# An antibody Fv at the surface of a Chromobacterium Fe-S protein

The starting design was an antibody Fv whose heavy chain (HC) and light chain (LC) both rested on an Fe-S protein from Chromobacterium.

Target sequence: MSAKRPDSPCIAVCSTAVGDDICRGCARSFDEISQWCFMDEEERELVWQQLPLRQRGLKIAAVFACLPQLHPRDDGEWMSVPCLPWLFRMDGDCLWWRRGEEAARQRDCAGWGPAQVAAFLREQAETDSN

Starting design: VH: QVQLQESGPGLVKPSETLSLTCTVSGFSVSKGRWHWVRQAPGKGLEWLGVINGKGLTEYNTPFTSRLTISVDTSKNQFSLKLSSVTAADTAVYYCARRVLGYFSHWGQGTLVTVSS VL: EIVLTQSPDFQSVTPKEKVTITCRASQSVFYKLHWYQQKPDQSPKLLIKHADILESGIPSRFSGSGSGTDFTLTINSLEAEDAATYYCQQSYELRPTFGQGTKLEIK

Predicted starting complex, target first:
Amino acid sequence: MSAKRPDSPCIAVCSTAVGDDICRGCARSFDEISQWCFMDEEERELVWQQLPLRQRGLKIAAVFACLPQLHPRDDGEWMSVPCLPWLFRMDGDCLWWRRGEEAARQRDCAGWGPAQVAAFLREQAETDSN
Amino acid sequence: QVQLQESGPGLVKPSETLSLTCTVSGFSVSKGRWHWVRQAPGKGLEWLGVINGKGLTEYNTPFTSRLTISVDTSKNQFSLKLSSVTAADTAVYYCARRVLGYFSHWGQGTLVTVSS
Amino acid sequence: EIVLTQSPDFQSVTPKEKVTITCRASQSVFYKLHWYQQKPDQSPKLLIKHADILESGIPSRFSGSGSGTDFTLTINSLEAEDAATYYCQQSYELRPTFGQGTKLEIK
């Protein structure tokens, strides 16, 4: 399969409306979509490597009926949704989340689906508001 | 290690064509995105255009009628030609490689003076 | 075209002080904003990519912040070697644009 990967991750349902950072279908950002034909193999491979992680974030954000925004940082690519105060990311089965510049927190989420992760993040926001 | 080096005449007469070459070492020109950027004396940076390893080009709007960027894979080089130059085209010309939006590598720059 | 407006155009600064340079975009570029340092008679040098990621080999006194339209480059405890012109650049569009530059001089 890796030797026969399509030339682009587009699945004909890309929706990068004004204000959205990433596409619901392919998980690429607007600049990645619009510049794909100019990108070299190295650049495209770097994007391809991020897409599975972004797809997990899309499924989590979909529980909130919204799209995530991307926030690159020294330690990886973080995501946010409008209704939560968190930057969050999945690293394997480990969920990381933080408020702004504060130290990130972690939780083993092995076996959790997107709805369970979303519920956990919501619970953390309610608890942390105190 | 990727290295870029500009070469070409430092003096060009008005109305003639400015021609520069960027030699790429440590990386195949066929596998990158290659840009020209210039800087008039005492002024800021001005993007001119891009060519990728497949020869696809895009030019900054003011230059679309005068600018040609090309690639020569056999020499591992890419080139710039700017026709009908005036004194306003006097600048330091940089070649640069762009990766994921930012310019990761720059040549040392070459001053081109347009003068009678 | 996305216009990047830097502030200030010029600043005379004292060593060891904190320096802040801003870049404002005419429309959101999300995090697709990068910073360069250019010393006299040298090519530009990448400092910060994607708003706040420090490039390898750049001193930790440099940091970046912001997203959307408003971005900041900060030098904590300025050193004499930091006298240079600083540029922001957006990569949201295929055709990049640069800010007009901010020149820092040592008092």

All structures and outcomes described here were computed, and none was measured. Numbering runs sequentially along each chain and follows no antibody convention.

Target F38 lay in a helix, surrounded by HC R33, V50, L56 and E58 and by LC L94. Nearby, target Q35 formed hydrogen bonds with HC R33 and the backbone of CDR-L3. CDR-H3 faced the acidic target residues D40, E42 and E43. CDR-L1 met another acidic area, around target D20, D21 and D31, and joined CDR-L2 in covering a target strand that carries L70, P72 and R73.

Each trial made one or more substitutions in the template, meaning the best design up to that point, and was judged against it.

## Around target Q35 and F38

Trial 1, LC S91R, was predicted to be harmless, though no improvement, and the template stood. The serine had used its backbone to hydrogen-bond with target Q35, whereas the arginine formed a salt bridge with target D31. Elsewhere, HC R33 lost its packing against target M39, as did HC L100 against target E43. The new charge pair may simply have offset these losses.

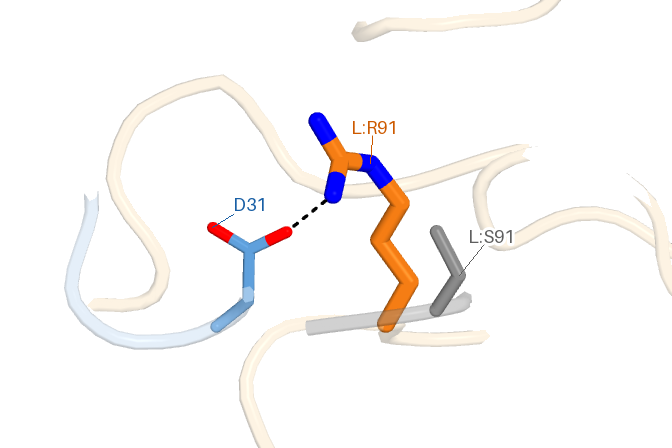
LC S91R beside target D31, with the old side chain in gray, the new one in orange and the target in blue. Dashes in these pictures mark polar contacts in a single prediction; the text counts only contacts that most of the models share.

HC T57N, in trial 2, ranked level with the template and was not kept. Threonine and asparagine each only grazed target F38, so there was probably little to gain or lose by exchanging these small polar residues.

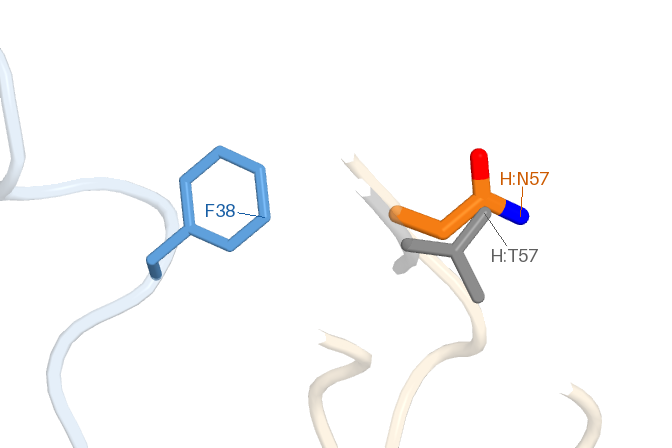
HC T57N and target F38.

Trial 3 combined HC K31A + HC E58W and was predicted to be severely damaging. The lysine had been at the fringe of target D40, and the glutamate had lain against target F38. The variant could not be placed reliably on the target, leaving no new contacts to interpret. A bulky tryptophan might crowd target F38, but neither substitution was tested alone. Both were discarded.

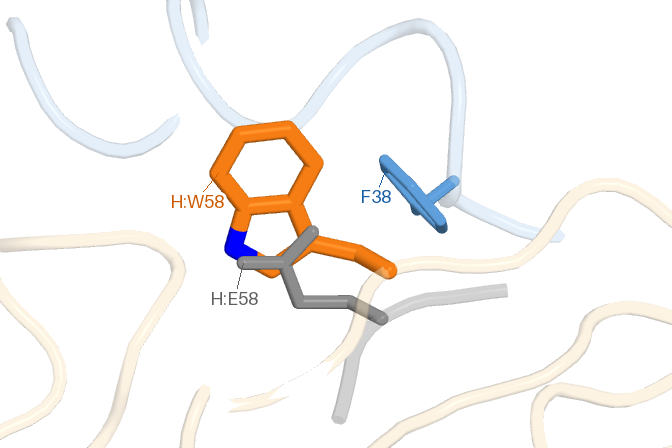
HC E58W with target F38.

With HC R33Y in trial 4, predicted affinity fell, and the arginine stayed. Tyrosine reproduced the hydrogen bond to target Q35 and the packing against target F38 and M39, but a neutral ring could not maintain the salt bridge to target E43. A close approach of like charges, HC K54 and target R44, also disappeared without rescuing the variant. This suggests that the positive charge at HC 33 contributed something that packing and hydrogen bonding could not replace.

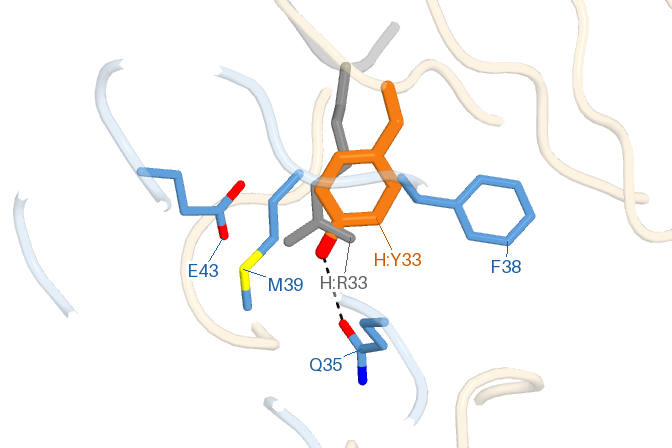
HC R33Y among target Q35, F38, M39 and E43.

## The CDR-H2 and CDR-L1 contacts

In trial 5, HC N52W + LC Y31V ranked far worse and was set aside. The asparagine had hydrogen-bonded to the backbone of target C37, while the tyrosine had covered target L70 and P72. No dependable model of the new complex emerged. Excess bulk at the first site and lost aromatic surface at the second are both plausible causes, and the trial could not separate them.

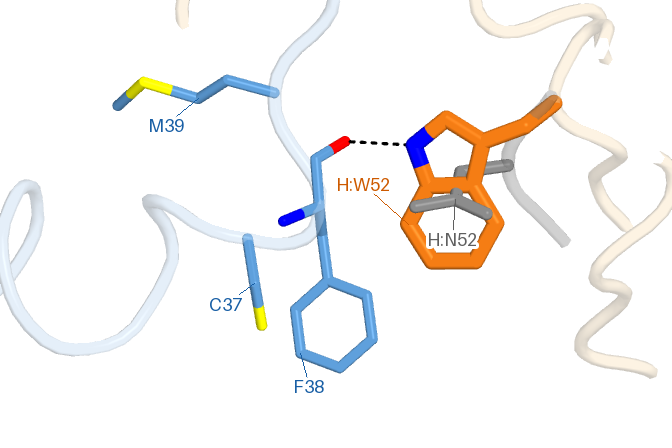
HC N52W beside target C37, F38 and M39.

LC F30Y, the substitution in trial 6, was predicted to be tolerated, with no clear benefit. Both rings lay along the target loop of G19, D20 and D21, and tyrosine added hydrogen bonds to the backbone of target G19 and D20. Such bonds often just replace bonds to water, which may explain the even result. The template retained phenylalanine.

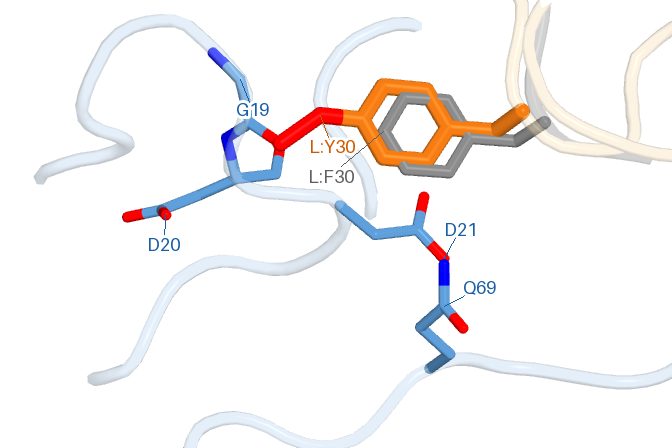
LC F30Y with target G19, D20, D21 and Q69.

Trial 7, HC L56G, was predicted to be harmful and was not adopted. Leucine had nestled against target C37 and F38, but glycine made only glancing contact with the latter. The hydrogen bond from HC N52 to target C37 also went, although HC R33 gained packing against target E43. The likely cost was the loss of nonpolar cover for the target's aromatic ring, perhaps compounded by a more flexible CDR-H2.

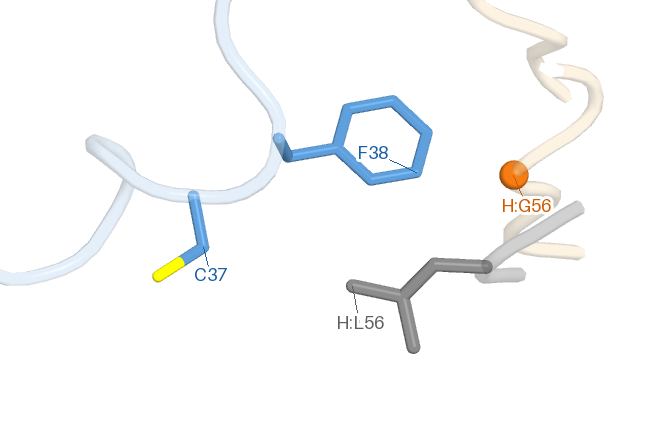
HC L56G next to target C37 and F38.

Trial 8 introduced LC K32R, and predicted affinity rose. Lysine had hydrogen-bonded to target S29 and rested against target D31 in a salt bridge. Arginine preserved the contacts with target D31 and also paired with target D21, though the bond to the serine was absent from this model. Its broad guanidinium group can span neighbouring carboxylates, which probably suited this acidic area.

The heavy chain's contacts shifted too. HC K31 paired with target E42, the HC G32 backbone bonded to target D40, and HC L100 met target E32. HC R33 lost its packing with target M39, HC N52 lost its bond to target C37, and HC K54 was no longer close to target R44. The gain therefore need not have been wholly local. This variant became the template.

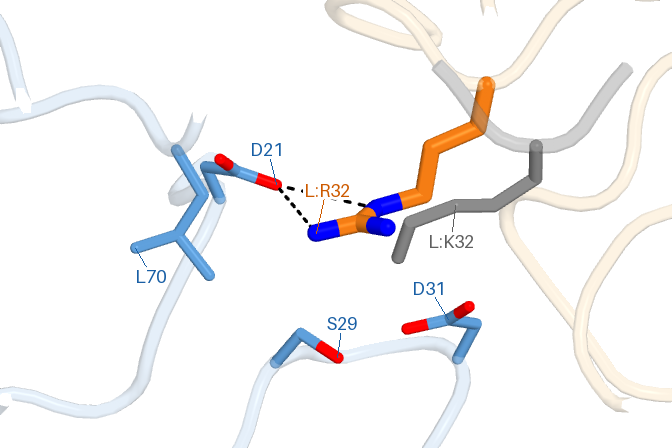
LC K32R among target D21, S29, D31 and L70.

## The acidic helix and the target strand

HC V99F, in trial 9, was predicted to be advantageous and joined LC K32R in the template. Valine had scarcely reached target Q35, whereas phenylalanine lay against target E42 and E43. Glutamate has a nonpolar stretch beneath its charged tip, and the larger ring plausibly made use of that surface.

Relative to the previous template, HC R33 recovered its packing with target M39, and HC R97 gained a salt bridge to target D40. The hydrogen bond from HC N52 moved from the backbone of target F38 to that of C37, while the links recently acquired by HC K31 and G32 lapsed.

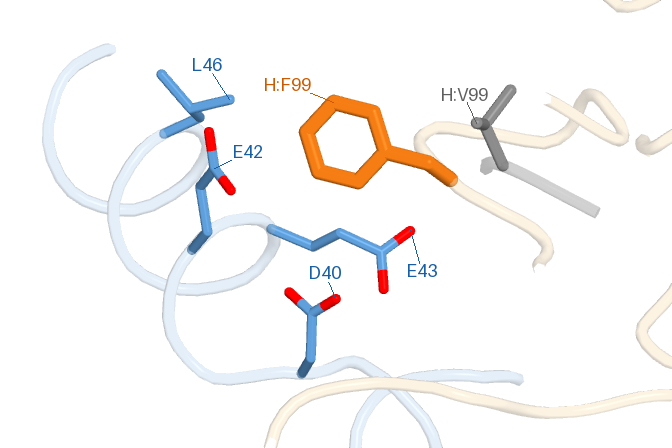
HC V99F with target D40, E42, E43 and L46.

Trial 10 paired LC V29I + LC D52S and ranked better, so both substitutions were carried forward. Neither valine nor isoleucine at LC 29 made lasting contact with the target. At LC 52, aspartate had formed a salt bridge with target R73, while serine only brushed target P72 and R73. These contacts do not explain the gain. Isoleucine might have supported CDR-L1 from within, or serine might have been less costly to remove from water, but neither can be credited alone.

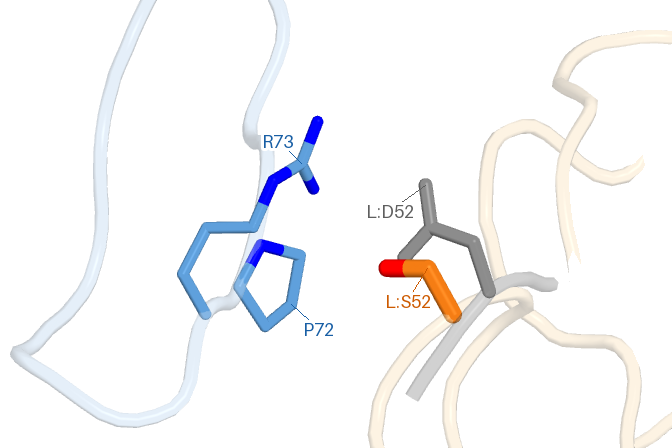
LC D52S beside target P72 and R73.

## Polar contacts from target Q35 to D40

HC R97K left predicted affinity essentially unchanged in trial 11, and the template kept arginine. Either side chain formed the salt bridge to target D40, and in the variant HC F99 also reached target L46. Both residues being positive, the exact shape of the charged group appeared to matter less here than at LC 32.

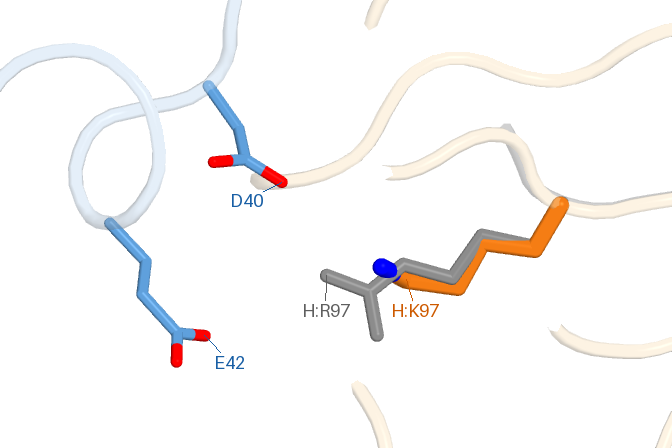
HC R97K with target D40 and E42.

Trial 12, LC E93D, was predicted to be neutral and was not retained. The hydrogen bond to target Q35 came from this residue's backbone and survived the substitution, which probably explains why shortening the side chain made so little difference.

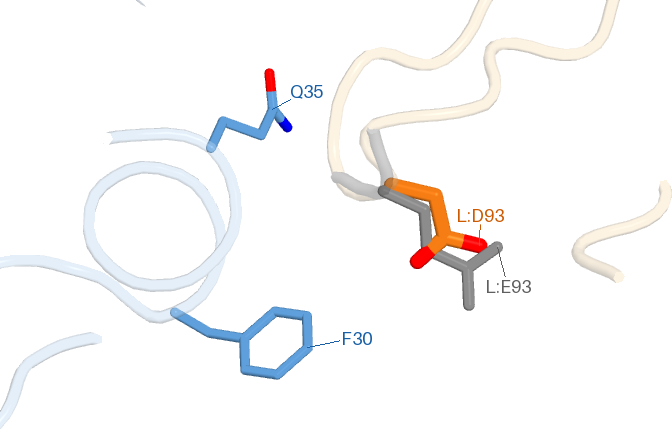
LC E93D near target F30 and Q35.

In trial 13, HC N52Y ranked worse, leaving the template as it was. Asparagine had bonded to the backbone of target C37 and leaned on target F38. Tyrosine gave up both contacts and lay against target D40. HC R33 also lost its packing with target M39, although HC F99 reached target L46 and HC K54 was no longer close to target R44. The site seems to suit a compact polar residue, a reading consistent with the earlier pair that included HC N52W.

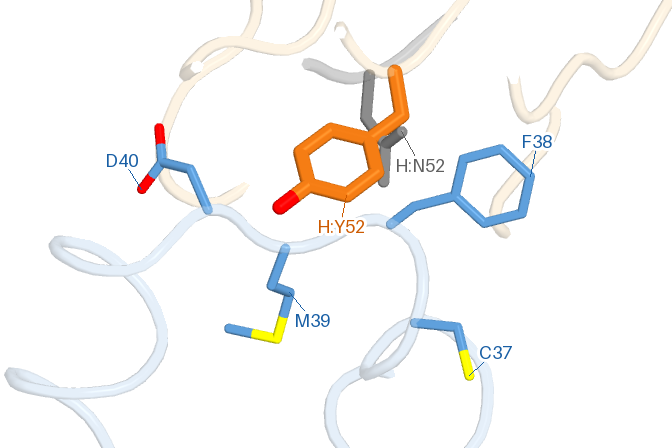
HC N52Y among target C37, F38, M39 and D40.

HC G32A was predicted to be tolerated in trial 14, ranking about the same as the template without replacing it. Alanine, like glycine, only skimmed target D40, so its methyl group apparently found room but no useful partner. HC F99 again picked up contact with target L46, to no evident advantage.

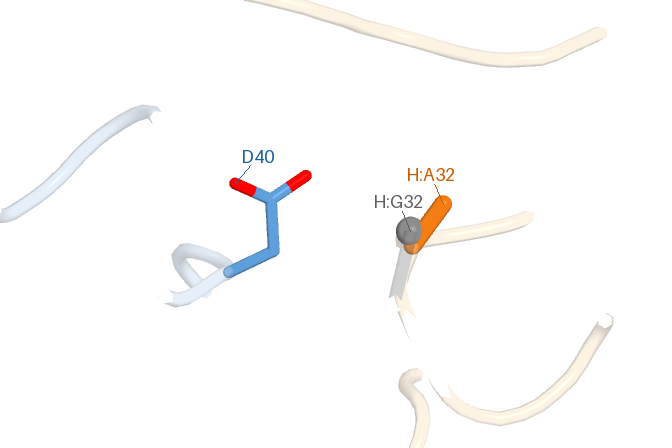
HC G32A and target D40.

## The interface as a whole

The best design was the template established in trial 10. It carried HC V99F + LC V29I + LC K32R + LC D52S and ranked far better than the start. Its interface was modelled with confidence, and in that model LC R32 hydrogen-bonded to target S29 as well as bridging target D21 and D31.

Final design: VH: QVQLQESGPGLVKPSETLSLTCTVSGFSVSKGRWHWVRQAPGKGLEWLGVINGKGLTEYNTPFTSRLTISVDTSKNQFSLKLSSVTAADTAVYYCARRFLGYFSHWGQGTLVTVSS VL: EIVLTQSPDFQSVTPKEKVTITCRASQSIFYRLHWYQQKPDQSPKLLIKHASILESGIPSRFSGSGSGTDFTLTINSLEAEDAATYYCQQSYELRPTFGQGTKLEIK

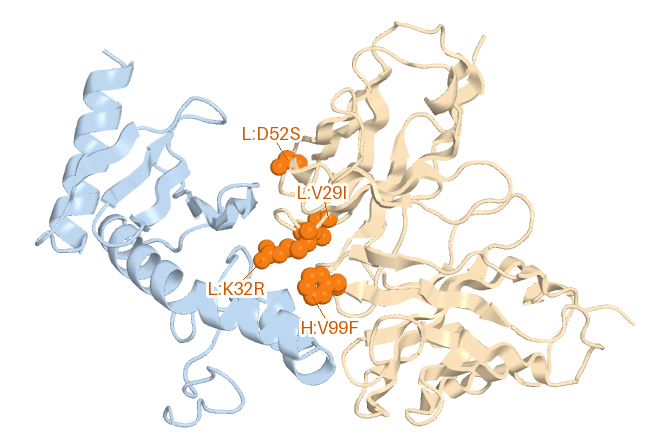
The whole final complex, with the target in pale blue, the binder in pale orange and the side chains that differ from the start as orange spheres.

The predictions favor a binder that encloses target F38 closely, with a nonpolar side chain such as leucine at HC 56 and a small hydrogen-bonding one such as asparagine at HC 52. Around that centre, they favor positive charge opposite the target's acids: arginine at HC 33 for E43, arginine at LC 32 for D21 and D31, and either arginine or lysine at HC 97 for D40. They also prefer phenylalanine to valine at HC 99, against target E42 and E43, and support isoleucine at LC 29 with serine at LC 52 as a pair.

By the same predictions, the changes to avoid are trading the charge at HC 33 for tyrosine, stripping the side chain from HC 56 and putting a large ring at HC 52, along with the combinations HC K31A + HC E58W and HC N52W + LC Y31V. A new hydrogen bond or salt bridge, as at LC 30 or LC 91, was not enough by itself to raise predicted affinity, and is best weighed against the contacts and water it would displace.